Reading a nanobody interface on a DUF1330 domain, one mutation at a time

The surface covered by this nanobody combines the side of a helix with neighbouring strands and loops. Positively charged side chains are plentiful there, and between them lie nonpolar and aromatic patches. A binder therefore has two jobs: to offer negative charge where the target is positive, and to cover the greasy patches with side chains of the right shape.

The target is a bacterial DUF1330 domain-containing protein; DUF means "domain of unknown function". Everything said here about structure and binding comes from computational prediction, not from laboratory measurement.

Target sequence: MGAYVIVDIEVHNREKYPEYLAQITPTVYACGGRYWVRGAQAEVVSGQWQPKRLVVMEFPSVEVARHWATCAEYAPIHALRNAYASANMIIVEGSVDFSG
Starting nanobody sequence: EVQLVESGGGLVQAGGSLRLSCVASGITIRNHELAWYRQPPGNERDWVATIWGSKLEYADSVKGRFTVSRDNAKNTLYLQMNSLEPEDTATYYCWDYQLNIWGQGTLVTVSS

Here is the predicted structure of the unmutated complex.
């Protein structure tokens, strides 16, 4: 069952942020992930949430998404994001939409 | 193949103007977060400006002098540079945050 990682990012260090993107992007693909939304401008239809830079990634499972987000190998790369931006990141399990 | 190609650089006198173009091929950049960076000779690459939807942001050093814009029909990002100073001398690169790719760069030289 697929899982989604949703990130709302505010970039603070535009000088260095491309360095993070160059390093993190291959890790998503290496875990079998893909991007559905990557910084496209969000239209607020209602509510109080004012997203900044919204990213939506899909991974093969919650377990893979959690591994990608927390494993020691990628931790230095996630640390670059934390140094160059503020981010709220969540993992959400995908809904089953078919009989399996 | 997906490419970003900058053009419009050259030699210009201080106080002058240039317009840089970055043409995308192989993909539509209409909804993309796009930026200009520059690398002065012998220095690290610096951020210049970003366009994201209707939001425009500029480095302090270029505010009021540079304007970033986009022509979606031509799939092109622009940088209008006015009141150029010798310190603006650099190779200018466009960057697409969604594609995670750079253009080849275009050299701007501002003589005093």
């Amino acid at each position: 069952m697929g899982a989604y990682v949703i990130v709302d990012i505010e970039v603070h260090n535009r000088e260095k942020y491309p360095e993070y993107l160059a390093q993190i992007t291959p890790t998503v693909y290496a875990c079998g992930g893909r991007y559905w939304v990557r910084g496209a401008q969000a239209e607020v239809v209602s509510g109080q949430w004012q997203p900044k830079r919204l990213v939506v990634m899909e991974f093969p499972s919650v377990e893979v998404a959690r591994h990608w987000a927390t494993c020691a190998e990628y931790a230095p790369i996630h640390a670059l994001r934390n140094a160059y931006a503020s981010a709220n990141m969540i993992i959400v399990e995908g809904s089953v939409d078919f009989s399996g | 193949e997906v490419q970003l190609v900058e053009s419009g650089g050259g030699l210009v006198q201080a106080g002058g103007s240039l317009r840089l173009s970055c043409v995308a091929s192989g993909i539509t950049i209409r909804n993309h977060e796009l930026a200009w960076y520059r690398q002065p000779p012998g220095n690290e690459r610096d951020w210049v400006a970003t366009i994201w939807g209707s939001k425009l942001e500029y480095a302090d050093s270029v505010k009021g002098r540079f304007t970033v814009s986009r022509d979606n029909a031509k799939n092109t990002l622009y940088l209008q540079m006015n009141s150029l100073e010798p310190e603006d001398t650099a190779t200018y690169y466009c960057w697409d945050y969604q594609l995670n790719i750079w253009g080849q760069g275009t050299l701007v030289t501002v003589s005093s």

Residues are numbered sequentially along each chain, not by an antibody scheme.

In the starting model, the nanobody meets the target's helix at K16, Y17, P18 and L21, its strands at R38 and R53, and its loops at R14, E15, G39, Q41 and K52. Binder acids supply much of the charge pairing: E33 in CDR1 forms salt bridges with target R14 and R53, E57 in CDR2 with R14, and framework E44 with K16. Framework D46 sits less comfortably, close to target E15, which is also negative. In CDR3, W95 packs on P18 and L21, Y97 packs on Y17 and hydrogen-bonds to R14, and N100 reaches L21. Each design below makes its change to the template, meaning the best design so far. At first, that is the starting nanobody.

Design 1. The mutation N100Y, in CDR3, is predicted to bind worse than the template. N100 packs on target L21 and hydrogen-bonds to its backbone. Y100 still packs on L21, adds T25 and R38, and hydrogen-bonds to R38. Elsewhere, binder T50 no longer packs on R14, and Y97 loses its hydrogen bond to R14. These losses may outweigh the new local contacts. The template is unchanged.

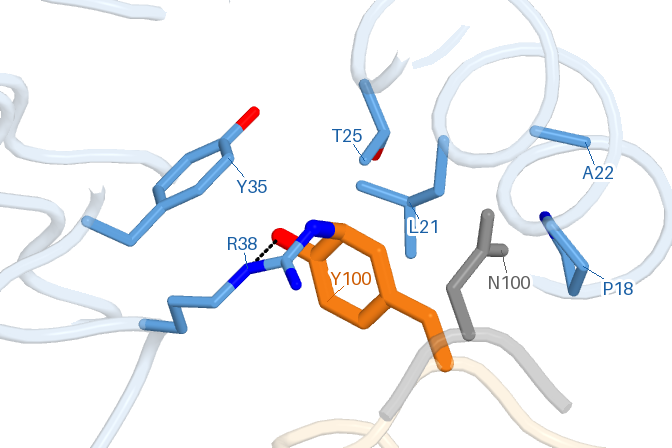
Close-up of N100Y, with the old side chain in gray, the new one in orange and target residues P18, L21, A22, T25, Y35 and R38 in blue. Throughout, dashed lines are the polar contacts of just the one model drawn; the text follows the consensus of the predictions, so the two can differ.

Design 2. W52F, in CDR2, is predicted to be neutral. W52 hydrogen-bonds to the backbone of target G39 and packs on Q41, K52 and R53. F52 cannot make a side-chain hydrogen bond and no longer packs on K52 or R53, but it keeps Q41 and settles on G39 and A40. One set of modest contacts seems to replace another. The template stays as it was.

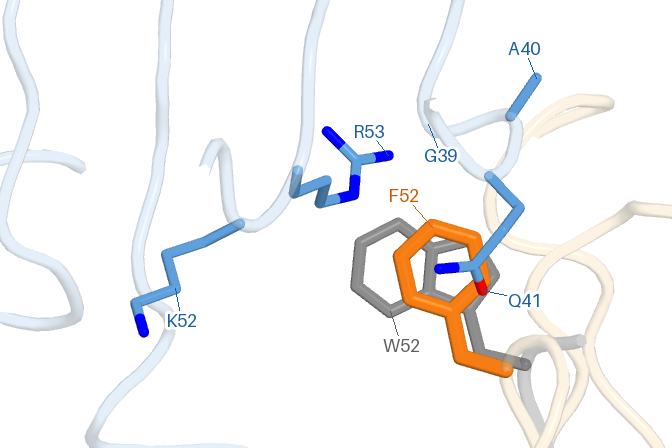
Close-up of W52F beside target residues G39, A40, Q41, K52 and R53.

Design 3. With E57D, also in CDR2, computed binding stays about level. Aspartate carries the same negative charge as glutamate on a side chain one carbon shorter, and D57 keeps the salt bridge with target R14. Around it, binder T50 gains a hydrogen bond to R14 while Y97 loses one. Retaining the charge pair probably explains the small effect. The mutation is not carried forward.

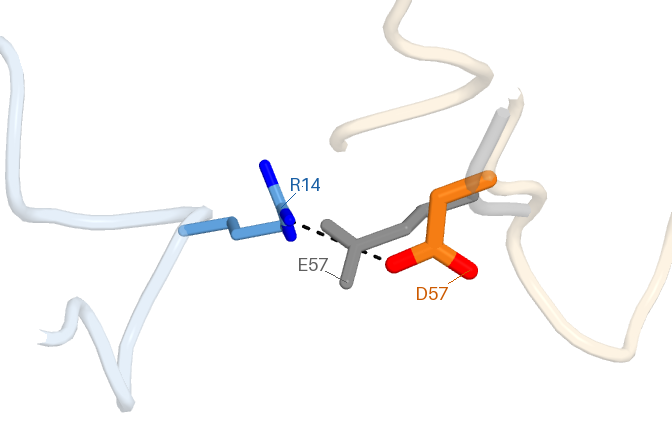
Close-up of E57D and its salt-bridge partner, target R14.

Design 4. G53L places a nonpolar side chain in CDR2, and predicted binding is essentially unchanged. G53 makes only slight contact with target Q41, whereas L53 packs against it. Nearby, T50 exchanges its packing on R14 for a hydrogen bond to the same residue, and Y97 gives up its hydrogen bond to R14 but gains packing on G39. Leucine's added bulk meets a polar partner here, which may be why it earns little. The template remains the starting nanobody.

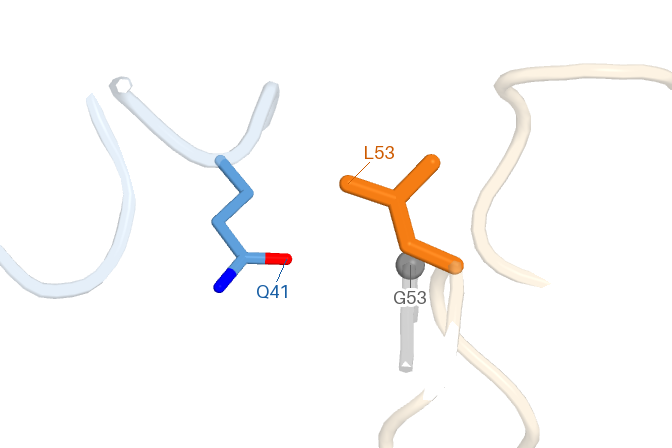
Close-up of G53L against target Q41.

Design 5. Y97R, in CDR3, is predicted to bind far more weakly than the template. Y97 packs on target Y17 and hydrogen-bonds to R14. For R97 the model gives no reliable placement, so no replacement contacts can be read from it. A likely cause is charge: arginine brings a positive group to a region that already holds target R14, R38 and R53. The mutation is dropped.

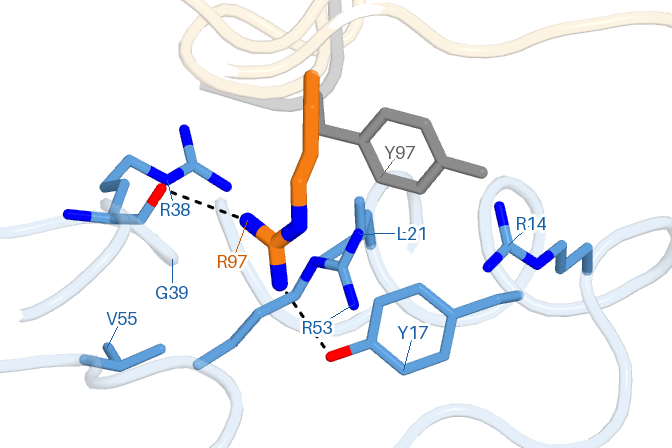
Close-up of Y97R amid target residues R14, Y17, L21, R38, G39, R53 and V55.

Design 6. W52Y returns to CDR2, and is predicted to be neutral. Where W52 hydrogen-bonds to the backbone of target G39 and packs on Q41, K52 and R53, Y52 hydrogen-bonds to the backbones of G39, A40 and Q41 and packs on all three. The extra hydrogen bonds come with lost packing on K52 and R53, a plausible trade with little net effect. The template does not change.

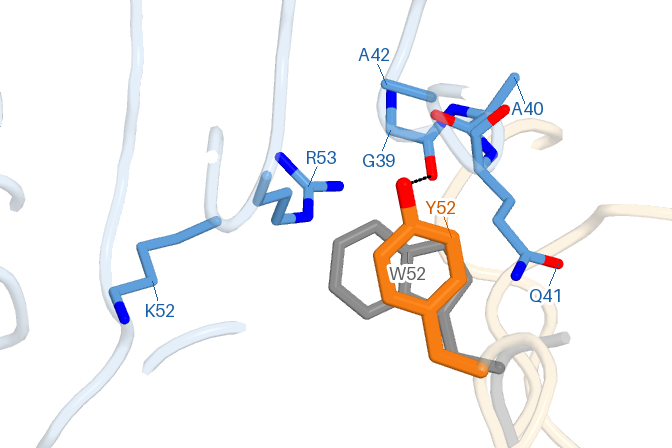
Close-up of W52Y near target residues G39, A40, Q41, A42, K52 and R53.

Design 7. E33D, in CDR1, is predicted to be strongly deleterious. E33 bridges two target arginines, R14 and R53. D33 has the same charge, but the model does not place the complex with confidence, so the fate of those salt bridges is unknown. Aspartate's shorter side chain may not serve both arginines. The template keeps E33.

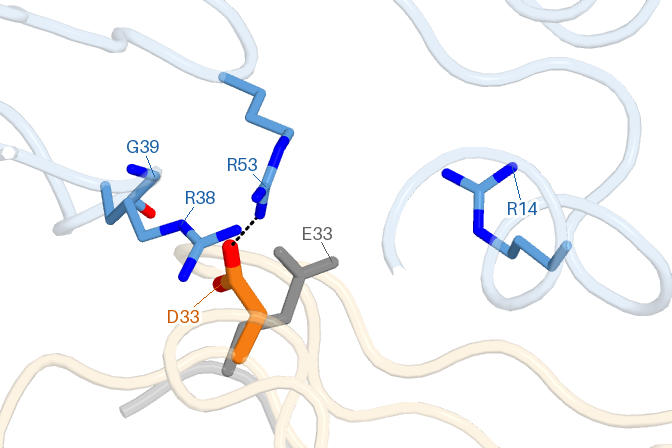
Close-up of E33D with target residues R14, R38, G39 and R53.

Design 8. With N100W, in CDR3, computed binding goes up. N100 touches only target L21, by packing and a hydrogen bond to its backbone. W100 loses that hydrogen bond but packs across L21, Y35, R38 and V55, and the backbone of binder L99 now hydrogen-bonds to R38. There are costs: E33 loses its salt bridge with R14 while keeping the one with R53, Y37 no longer packs on P18, and T50 no longer packs on R14. The broad aromatic surface of tryptophan probably more than repays them. N100W is carried forward, and the template now contains W100.

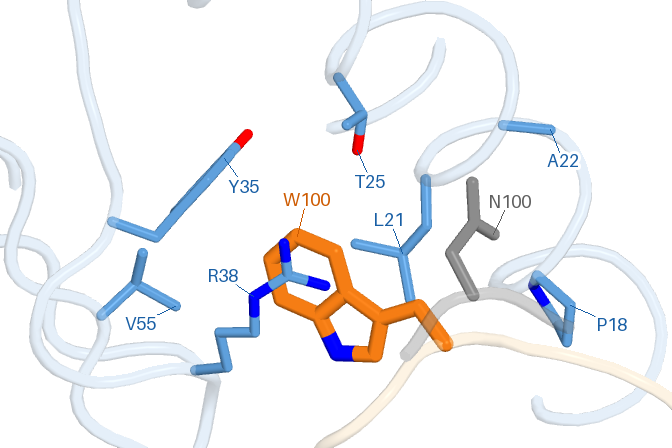
Close-up of N100W over target residues P18, L21, A22, T25, Y35, R38 and V55.

Design 9. W95E, in CDR3, is predicted to bind much worse than the new template. W95 packs on target P18 and L21, both nonpolar. No trustworthy pose is available for E95, so its actual contacts remain open. A charged side chain is poorly suited to such a greasy patch, which may account for the large drop. The template keeps W95.

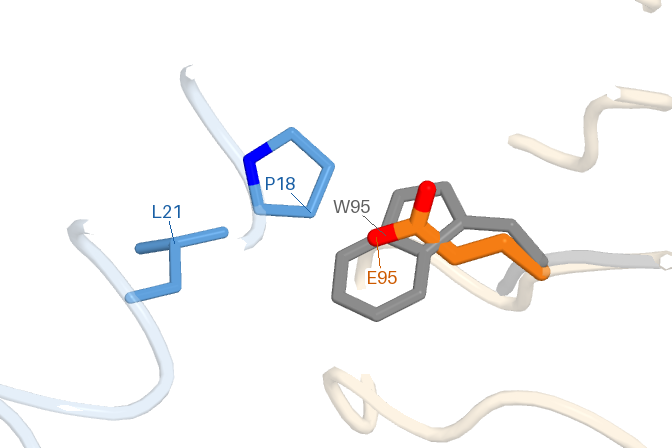
Close-up of W95E, laid onto the earlier design's pose, at target residues P18 and L21.

Design 10. Predicted binding is weaker with L99Y, also in CDR3. The contact listed for L99 is a hydrogen bond from its backbone to target R38, and Y99 keeps it. The contacts therefore do not explain the loss. The mutation is left out.

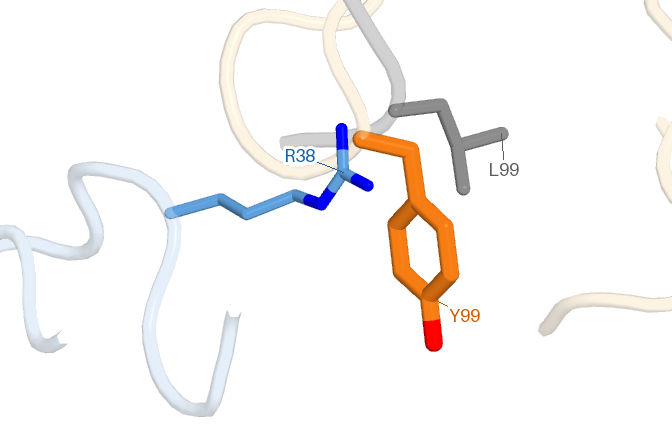
Close-up of L99Y near target R38.

Design 11. W95L is predicted to be strongly deleterious. L95 only grazes target P18 and no longer packs on L21. Binder W100 also loses its packing on Y35 and V55, and the backbone hydrogen bond from L99 to R38 disappears. Three contacts return: the salt bridge from E33 to R14, and the packing of Y37 on P18 and of T50 on R14. Leucine is nonpolar but much smaller than tryptophan, so it probably leaves the patch undercovered. The template still holds W95.

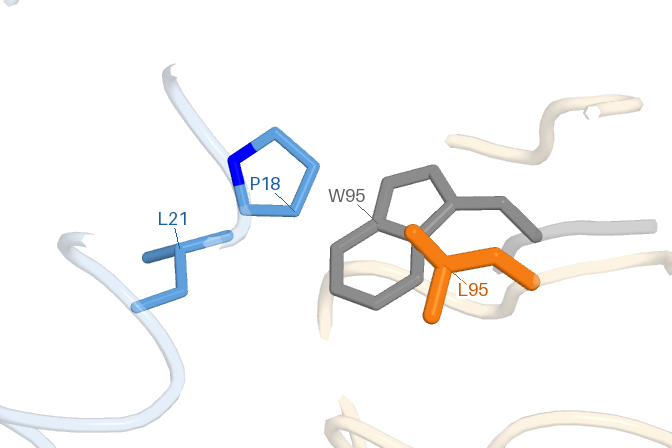
Close-up of W95L at target residues P18 and L21.

Design 12. Y97H, in CDR3, is predicted to be neutral. With W100 in the template, Y97 makes only marginal contact with target R14, Y17, R38 and R53. H97 packs on Y17 and R53 and hydrogen-bonds to R53. Those contacts look better on paper, yet they bring no predicted gain, and the model does not show why. Y97 stays in the template.

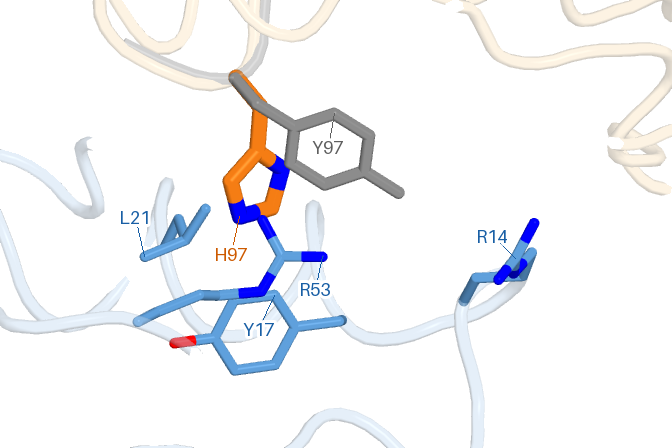
Close-up of Y97H with target residues R14, Y17, L21 and R53.

Design 13. Y97W is predicted to bind more tightly than the template. In place of Y97's marginal contacts, W97 packs on target Y17, P18, L21 and R53. Its larger aromatic surface likely suits this mixture of nonpolar and aromatic neighbours. The mutation is carried forward, so the template now holds both W97 and W100.

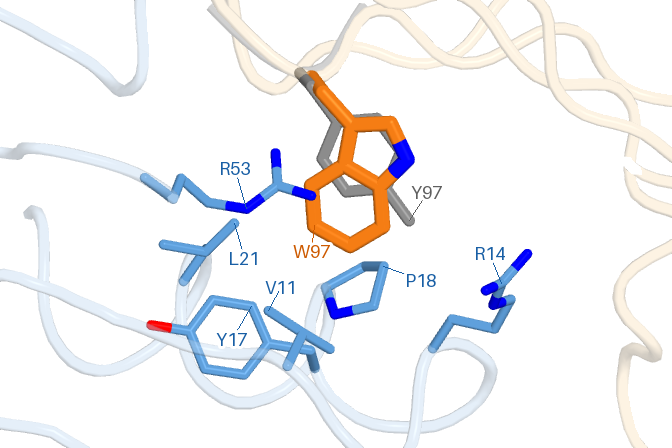
Close-up of Y97W on target residues V11, R14, Y17, P18, L21 and R53.

Design 14. W100D, in CDR3, lowers computed binding. D100 still packs on target L21 and hydrogen-bonds to the backbone of A22, but contact with Y35, R38 and V55 is gone. W97 also stops packing on P18, Q98 on A40, and the L99 backbone hydrogen bond to R38 is lost. Fresh packing by Y37 on P18 and by W52 on A40 and R53 does not make up the difference. A small charged side chain probably cannot replace tryptophan's broad cover. W100 stays in the template.

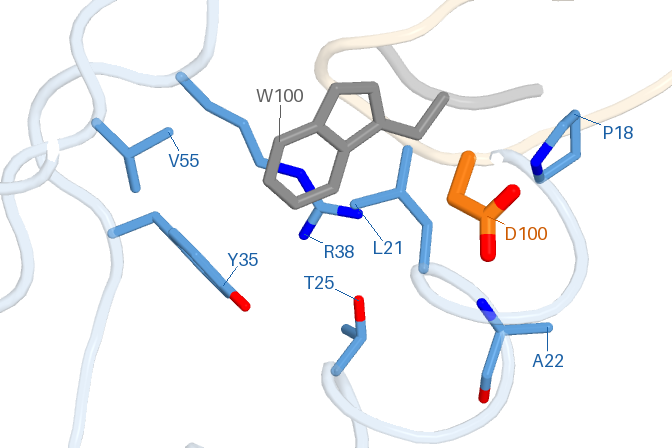
Close-up of W100D by target residues P18, L21, A22, T25, Y35, R38 and V55.

Design 15. W52R, in CDR2, leaves predicted binding about the same. In the current template W52 packs only on target Q41, and R52 merely brushes it. So little contact is at stake that its loss may hardly matter. The template keeps W52.

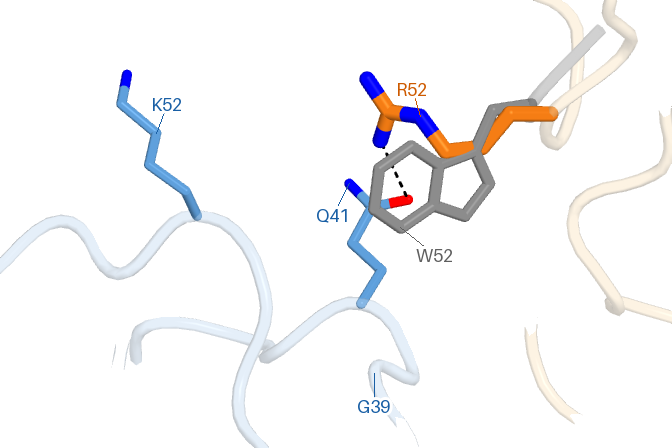
Close-up of W52R around target residues G39, Q41 and K52.

Design 16. W52F, now tested alongside W97 and W100, is again predicted to be neutral. F52 packs on target Q41, just as W52 does. The single listed contact survives, consistent with the flat result. The template is unchanged.

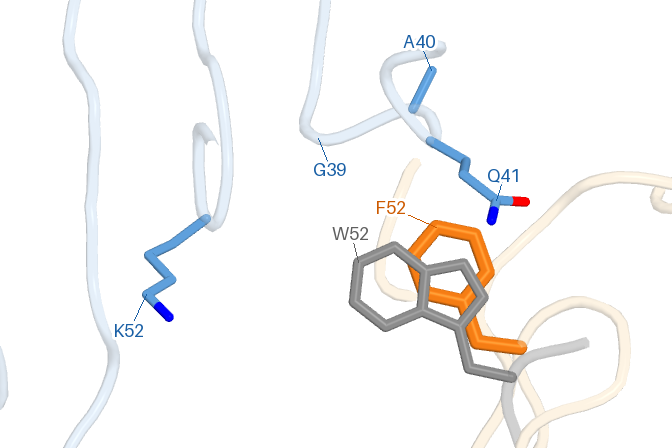
Close-up of W52F in the later template, with target residues G39, A40, Q41 and K52.

The best design overall is the starting nanobody with N100W+Y97W, and its predicted binding is far stronger than the start's. The interface is modelled with confidence.

Final nanobody sequence: EVQLVESGGGLVQAGGSLRLSCVASGITIRNHELAWYRQPPGNERDWVATIWGSKLEYADSVKGRFTVSRDNAKNTLYLQMNSLEPEDTATYYCWDWQLWIWGQGTLVTVSS

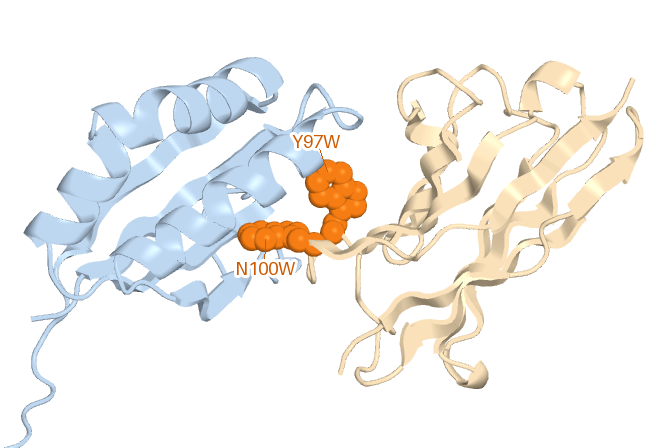
The whole final complex, with the target in pale blue, the binder in pale orange and the side chains that differ from the start as orange spheres.

What this target wants from a binder, as far as the predictions show, is broad aromatic cover from CDR3 together with well-placed negative charge. Position 95 needs tryptophan over target P18 and L21; both leucine and glutamate are predicted to be far worse. Position 100 favors tryptophan, spread over L21, Y35, R38 and V55. Asparagine and aspartate do less well, and so does tyrosine, tested only in the starting nanobody, so being aromatic is not enough. At position 97 tryptophan is again favored, though it was tested only with W100 present. Histidine performs about like tyrosine there, and arginine should be avoided near the target's own arginines.

Negative charge matters most clearly at position 33, where glutamate pairs with R53 in the final model and aspartate is a poor substitute. Position 57 is more forgiving, since either acid can pair with R14. E44 also pairs with K16, but no mutation tests it.

Position 52 tolerates tryptophan, phenylalanine, tyrosine and arginine, and leucine at position 53 changes little, so neither offers an obvious route to improvement. Leucine at position 99 is best left alone, although the contacts do not say why. The predictions favor spending large aromatic side chains on the nonpolar patches, keeping the acids that face arginines, and keeping charge away from position 95 and positive charge away from position 97.